The target is 1-acyl-sn-glycerol-3-phosphate acyltransferase from Pectinatus.

Target sequence: MNFGYRFLHRFFYIIYKVFFSAKSYNAQEVPYDGGLIIAANHLSNWDPMLISCFLKRPVGYMAKQELFNVPVLGMALKNLYSFPVRRGAFDKTAIKTAINRLKGGECMGVFPEGHRSKDGKMQQAATGVALIAAKTQVPVIPTAVINTNKIFKLGSFFPVIKVIYGQPLYYTGDKVDKAQLQEFTDKIMQQIQNLINSDKT

Starting nanobody, numbered sequentially along its chain: QVQLVESGGGLVQPGGSLRLSCAASGSISSFAFIGWYRQAPGEQRESVASMSRKGGPFYADSVKGRFTISRDNAKNTVALQMNSLKPEDTAVYYCHAYLGKKRGTSQYWGQGTQVTVSS

Predicted starting complex, target first:
């Protein structure tokens, strides 16, 4: 864990807690070691640091190349051990890199939708996360981010933001084929949605 | 190398109870996750219950309130107390562990134990 990561982790933790009353749920249940995928919905450029700042381990992201050009967030993504992905969810090079990092015991954050939601609702996901999970056999932790799309917006300028970490999911298909990858992808997305819905009650 | 051995399966009437036990050859206090999965005929394995190293249990919605996972770190065992059993709980139950190691095999499965809930 480099100095830049430690600084940004602490800095954003304080910012989120102080200005946005940030709350995390089940962060203590996320393992400190071993290959791990955090699969989250994506509402805002604030999401990677929100997910990372409550965890006691570095989280690398497959993030759109455009995000690396956003001033503060771009620097944060580089210090988060992140790497750029071209348009679309998961190209072959990005999948290979993620698999190698996960087999090396790193934690990877992914947004299965491949982009930020424009209306705050989850969109259809690509099967790349399921393929990575199938190839690495690491757990996938479905994760919900809440209200980060409302930061600095009219009517909610300082929203209460949340991150909810769910129970681990494992790819248990006997083959790596399109149908079983889609089934696992659907399970991941449903669990993220269930976590989002749990906040509304 | 970790070995997981399940026991406690069997035949039980609806509404009955069973207690599954999983003995591990390694120290379960160091495992990132340990828990139980089940597989009914023709279905994929599904998560039933798990515990992290910190002990916070997770349960599938279908078993909440009926099943309780617990562990004994001194005996290296994880138990699943299954109450108010239903025919849809009929499956092979597998013990599962994720060690969270940087190298080598980190995921292990037991051989499974059959649970049958039938009149």
């Amino acid at each position: 864990m480099n100095f830049g990561y430690r600084f940004l982790h602490r800095f954003f933790y304080i910012i989120y807690k102080v200005f946005f009353s940030a709350k995390s749920y089940n962060a203590q249940e996320v393992p400190y070691d071993g290959g791990l995928i955090i699969a989250a919905n994506h509402l805002s450029n604030w999401d990677p640091m929100l997910i990372s700042c409550f965890l006691k381990r570095p989280v690398g992201y497959m993030a759109k190349q455009e995000l690396f050009n956003v001033p503060v967030l771009g620097m944060a993504l580089k210090n988060l051990y992140s790497f750029p992905v071209r348009r679309g969810a998961f190209d072959k090079t990005a999948i290979k890199t993620a698999i190698n990092r996960l087999k090396g015991g790193e934690c990877m954050g992914v947004f299965p939708e491949g982009h930020r939601s424009k209306d705050g609702k989850m969109q259809q996901a690509a099967t790349g996360v399921a393929l990575i999970a199938a190839k690495t056999q690491v757990p996938v932790i479905p994760t919900a981010v809440i209200n980060t799309n409302k930061i600095f917006k009219l009517g909610s300028f300082f929203p209460v933001i949340k991150v909810i970490y769910g129970q681990p999911l494992y790819y248990t298909g006997d083959k790596v084929d399109k149908a079983q990858l889609q089934e696992f992808t659907d399970k991941i997305m449903q669990q993220i949605q269930n976590l989002i819905n749990s906040d509304k009650t | 190398q970790v070995q997981l051995v399940e026991s406690g399966g069997g035949l039980v009437q609806p509404g009955g109870s069973l207690r599954l036990s999983c003995a591990a050859s390694g120290s379960i206090s160091s495992f990132a996750f340990i828990g139980w999965y089940r597989q009914a005929p023709g279905e994929q394995r599904e998560s039933v219950a798990s515990m992290s190293r910190k002990g916070g249990p997770f349960y599938a919605d279908s078993v909440k309130g009926r099943f309780t996972i617990s562990r004994d770190n001194a005996k290296n065992t994880v138990a699943l107390q299954m109450n108010s059993l239903k025919p849809e709980d009929t499956a092979v139950y597998y013990c599962h562990a994720y060690l969270g190691k940087k190298r080598g095999t980190s995921q292990y499965w037991g051989q499974g134990t059959q649970v049958t809930v039938s009149s």

All structures and outcomes were computed, and none was measured by experiment.

## Trial 1

The predicted binding verdict on S52T + K54R, both in the binder's CDR2: worsened. Threonine kept serine's hydrogen bond to target E29, and arginine reached target Q28 and Y32, which lysine had only grazed. However, binder F58 lost contact with target G166, perhaps reflecting a shifted loop. The starting design remained the template, the best design so far.

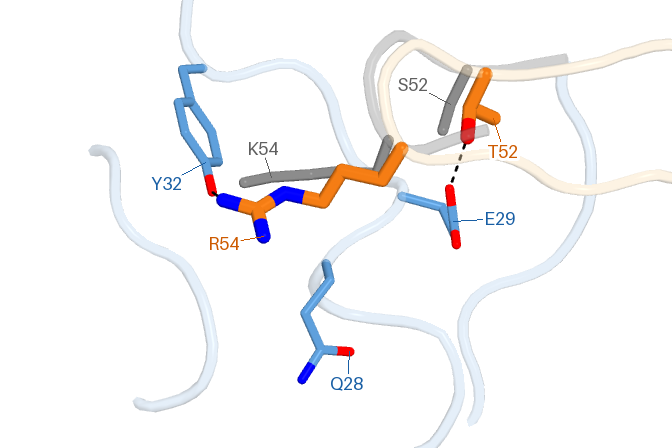
S52T + K54R near target Q28, E29 and Y32, with old side chains gray, new ones orange and target residues blue. The close-ups each come from a single predicted structure, whose polar contacts are dashed; the discussion ignores those that don't recur across predictions.

## Trial 2

I34V + S52T was a predicted loss for binding. Neither residue at CDR1 position 34 touched the target steadily. T52 still bonded to target E29, but binder G56, F58 and Y98 lost contacts with target E29, G166 and Y170, respectively. Sharing S52T with the previous trial made the branched threonine a suspect, without isolating it.

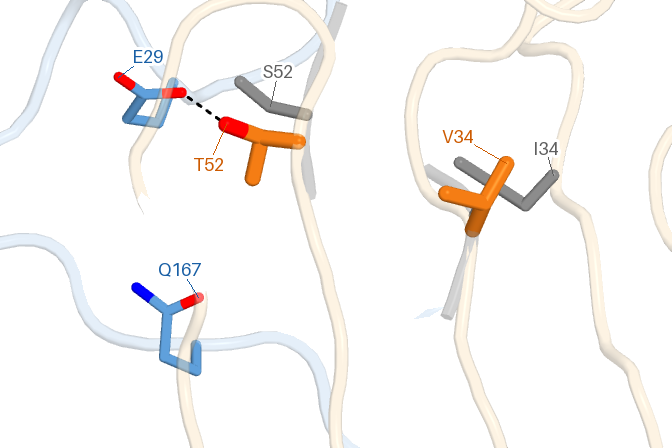
I34V + S52T with target E29 and Q167.

## Trial 3

R53K + G100L seemed, in the model, to diminish affinity greatly. No reliable complex emerged. Binder R53 had been peripheral, whereas G100 in CDR3 had formed a backbone hydrogen bond with target G34. Leucine may have been too bulky for such a close approach.

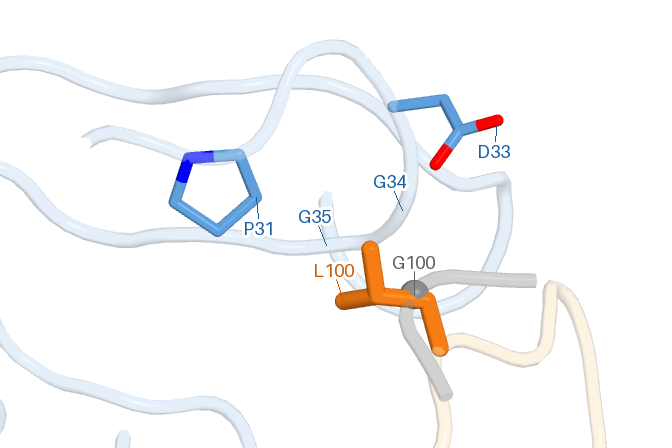
G100L beside target D33, G34 and G35.

## Trial 4

Here is what Y98N + G100S did: it sharply lowered predicted affinity. Again the binder could not be placed with confidence. Its Y98 had lain against target P139 and Y170 while hydrogen-bonding to the backbone of G35. Asparagine probably lacked the reach and surface to replace that ring, though G100S may also have contributed.

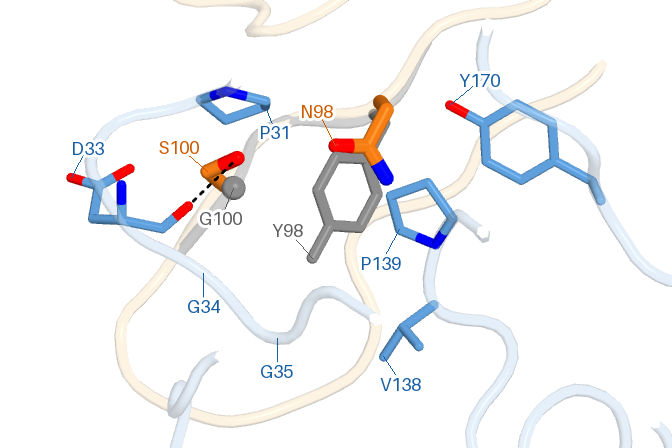
Y98N + G100S near target G34, G35, P139 and Y170.

## Trial 5

In the G56F + R103G variant, the modelled interaction with the target was strengthened. At CDR2 position 56, a backbone hydrogen bond to target E29 gave way to a ring resting on N26 and E29. Binder R103 had made no steady contact, and glycine may have let CDR3 resettle: the loop traded its backbone bond to target G34 for one to G35, and binder K102 reached target D33. Either substitution could have helped, and both entered the template.

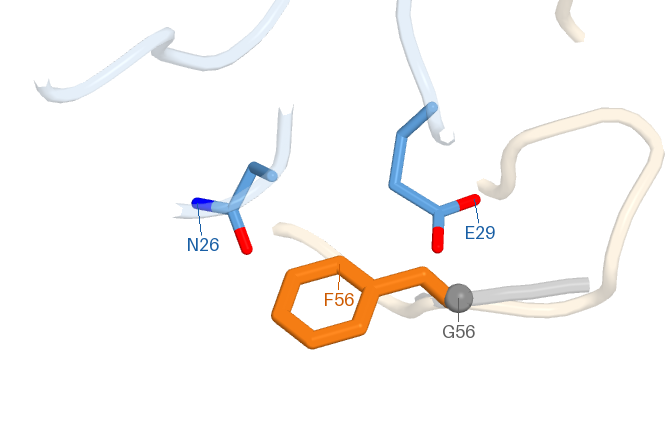
G56F beside target N26 and E29.

## Trial 6

The predicted binding verdict on F33Y + K54R: improved. In CDR1, tyrosine retained phenylalanine's contacts with target P31, I141 and P168. Binder position 54 exchanged a hydrogen bond to target Y32 for packing on Q28 and a salt bridge with E29, while binder Y59 gained a backbone bond to target Q167. The charge pairing plausibly offset several lost CDR3 contacts, although K54R had formed no such bridge in trial 1. Both substitutions were carried forward.

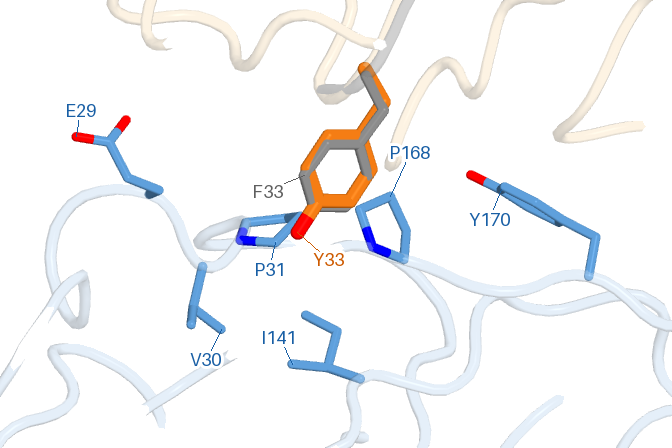
F33Y among target P31, I141 and P168.

## Trial 7

Y33H + Y98M was a large predicted loss for binding. Histidine kept contact with target P168 but left P31 and I141. Methionine still covered target P139 and Y170, but lost the hydrogen bond to G35. New framework contacts apparently could not compensate for replacing both tyrosines.

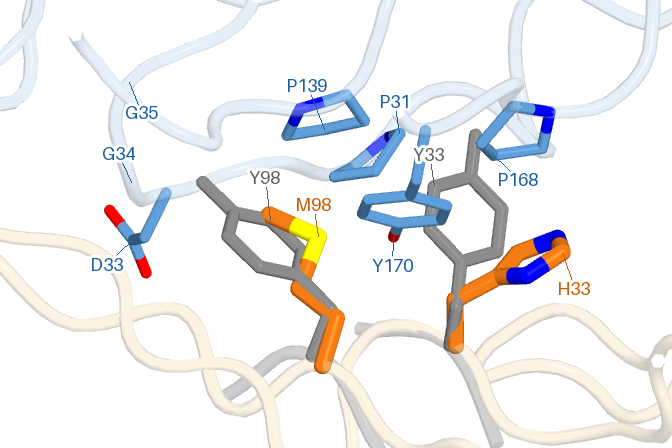
Y33H + Y98M near target P31, G35, P139, P168 and Y170.

## Trial 8

Y33I + S50K seemed to leave predicted affinity intact. Isoleucine stayed on target P31 and P168, exchanging I141 for P139, which suggested that a nonaromatic hydrophobe could serve here. In CDR2, serine had only brushed target P168, whereas the longer lysine hydrogen-bonded to its backbone and to Q167. Losses elsewhere may have cancelled that gain, and the template was kept.

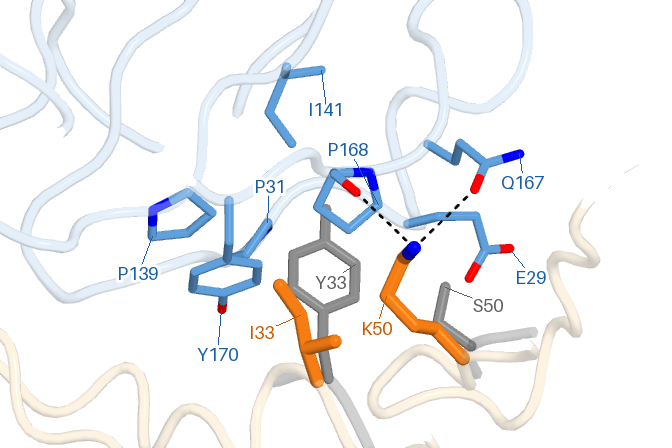
Y33I + S50K near target P31, P139, Q167 and P168.

## Trial 9

Here is what S50G + F58P did: it lowered computed affinity substantially. Little contact was at stake at position 50, but the ring of F58 had spanned target E29, G166 and Q167. Proline reached only Q167, and binder S52 and R54 stopped packing on target E29. The ring probably helped seat the whole of CDR2.

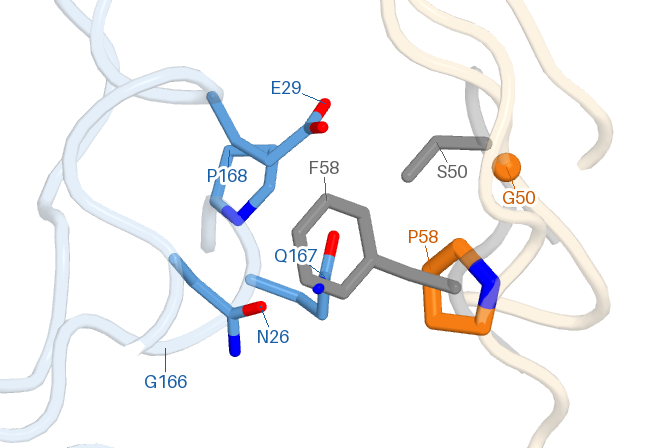
S50G + F58P near target E29, G166, Q167 and P168.

## Trial 10

In the S52P + G103N variant, the predicted interaction was greatly weakened. Proline has no hydroxyl, and the hydrogen bond to target E29 vanished, along with the salt bridge from binder R54. Binder position 103 was marginal before and after, so disruption of CDR2 was the likelier cause.

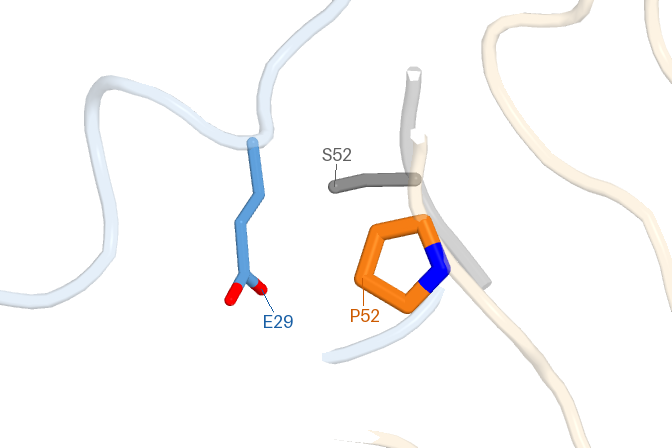
S52P beside target E29.

## Trial 11

The predicted binding verdict on R54A + K102E: much worsened. Alanine gave up the packing on target Q28 and the salt bridge with E29. In CDR3, glutamate placed a negative charge near target D33. Both substitutions removed positive charge facing an acidic loop, which plausibly explained the drop.

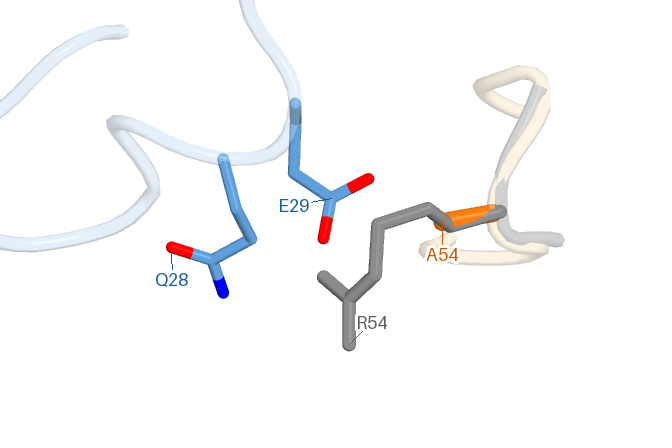
R54A beside target Q28 and E29.

## Trial 12

S50L + Y98R was a heavy predicted loss for binding. With no dependable complex, new contacts could not be read. Charged arginine may have fitted poorly on target P139 and Y170, where tyrosine had lain, or leucine may have crowded target P168.

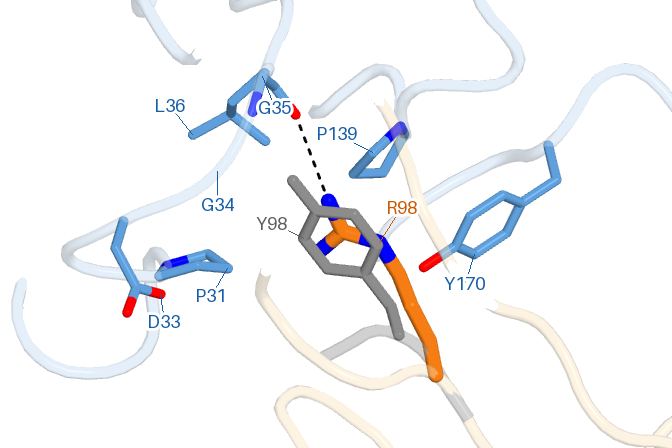
Y98R near target G35, P139 and Y170.

## Trial 13

S50N + R54L seemed to diminish modelled affinity. Asparagine, like serine, made only glancing contact. Leucine preserved arginine's packing on target Q28 and E29 but could not form the salt bridge, suggesting that this position needed a polar partner for the glutamate.

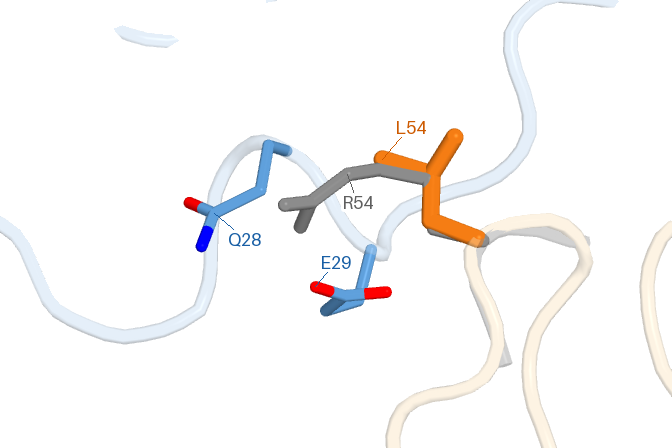
R54L against target Q28 and E29.

## Trial 14

Here is what Y33P + G100A did: it cut predicted affinity severely. No convincing binding arrangement was found. Proline removed the ring that had covered target P31, I141 and P168, and may have distorted CDR1. Binder G100 had by now been only skimming target D33 and G34, but the two effects could not be separated.

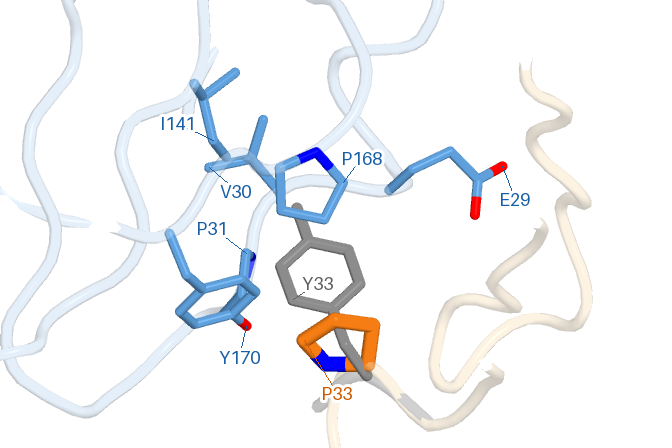
Y33P laid onto the template's pose, with target P31, I141 and P168.

## Trial 15

In the A32I + R54S variant, the computed interaction was preserved. Isoleucine extended CDR1's contact from target P31 to D33. Serine replaced the salt bridge to target E29 with a hydrogen bond, which neither alanine nor leucine had offered, and binder R53 paired with target D33. These contacts may have made up for the missing arginine. The template stayed unchanged.

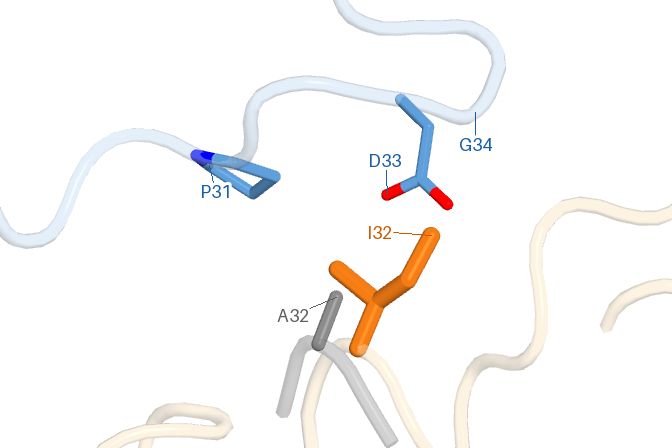
A32I beside target P31, D33 and G34.

## Trial 16

The predicted binding verdict on F56Y + F58G: worsened. Tyrosine kept phenylalanine's packing and added a hydrogen bond to target N26. Glycine, however, left target E29 and G166, and binder Y59 lost its bond to target Q167. As in trial 9, removing the ring at 58 was the probable cost.

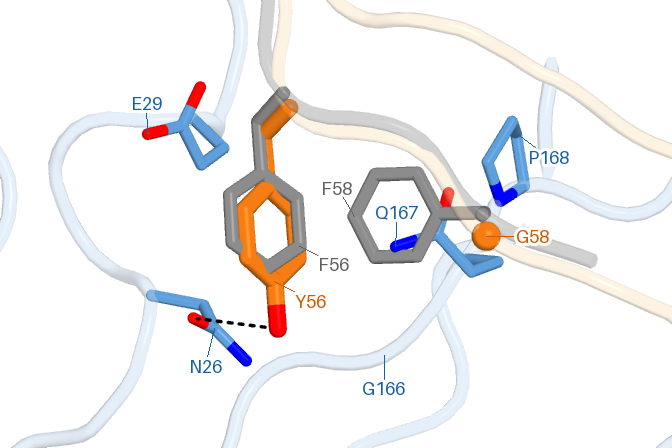
F56Y + F58G near target N26, E29, G166 and Q167.

## Trial 17

S52T + Y98H made little difference to predicted binding. Threonine again held target E29, so any penalty from it evidently depended on context or could be offset. Histidine lost the bond to target G35 but stayed on P139 and Y170, hydrogen-bonding to the latter. Unlike asparagine, methionine and arginine, it retained an aromatic ring, which may explain the tolerance. The template was retained.

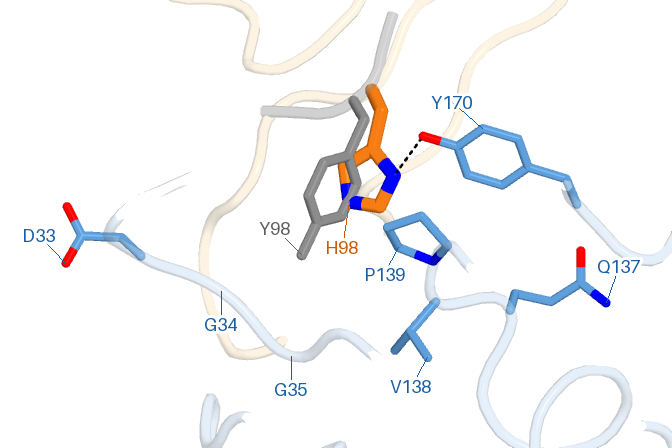
Y98H near target G35, P139 and Y170.

## Trial 18

G100A + T105G seemed to enhance predicted affinity. Alanine packed on target D33, which glycine had only skimmed, and binder K101 gained a backbone hydrogen bond to target G34. Binder position 105 had no steady contact either way, so glycine there may have helped CDR3 adjust. Both substitutions were kept, and the result pointed to Y33P as the main problem in trial 14.

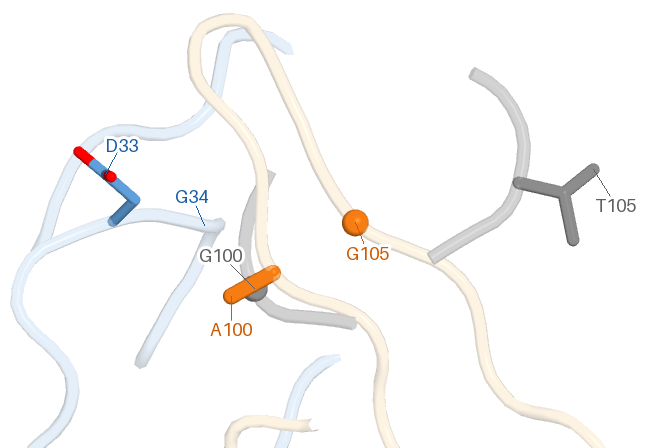
G100A + T105G with target D33 and G34.

## The resulting design

The best design overall carried F33Y + K54R + G56F + G100A + R103G + T105G. It was predicted to bind far better than the start, with a confidently modelled interface.

Final sequence: QVQLVESGGGLVQPGGSLRLSCAASGSISSFAYIGWYRQAPGEQRESVASMSRRGFPFYADSVKGRFTISRDNAKNTVALQMNSLKPEDTAVYYCHAYLAKKGGGSQYWGQGTQVTVSS

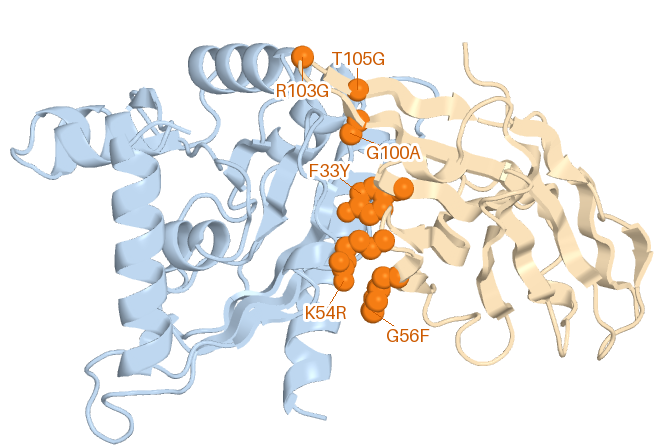
The whole final complex, with the target pale blue, the binder pale orange and the changed side chains as orange spheres.

## What this target wants

The predictions favor a CDR2 that surrounds target E29, with a hydroxyl at binder position 52, preferably serine, arginine or another hydrogen-bond donor at 54, and aromatic rings at 56 and 58. Against target P31, I141 and P168, they favor a large hydrophobic side chain at binder position 33. Against target P139 and Y170, they favor a ring at 98 that can also hydrogen-bond.

In CDR3, the favored combination is alanine at 100 with glycines at 103 and 105, lying along target D33 to G35. Binder Y37, Q44, R45, H96, Q107 and W109 supported the interface around target Q137, Y170, T172 and E183, but were never varied.

The predictions argue against proline at binder positions 33, 52 or 58, losing the ring at 58 or 98, a nonpolar residue at 54, bulk at 100 and negative charge near target D33. Because every trial changed two residues, these preferences remain inferences.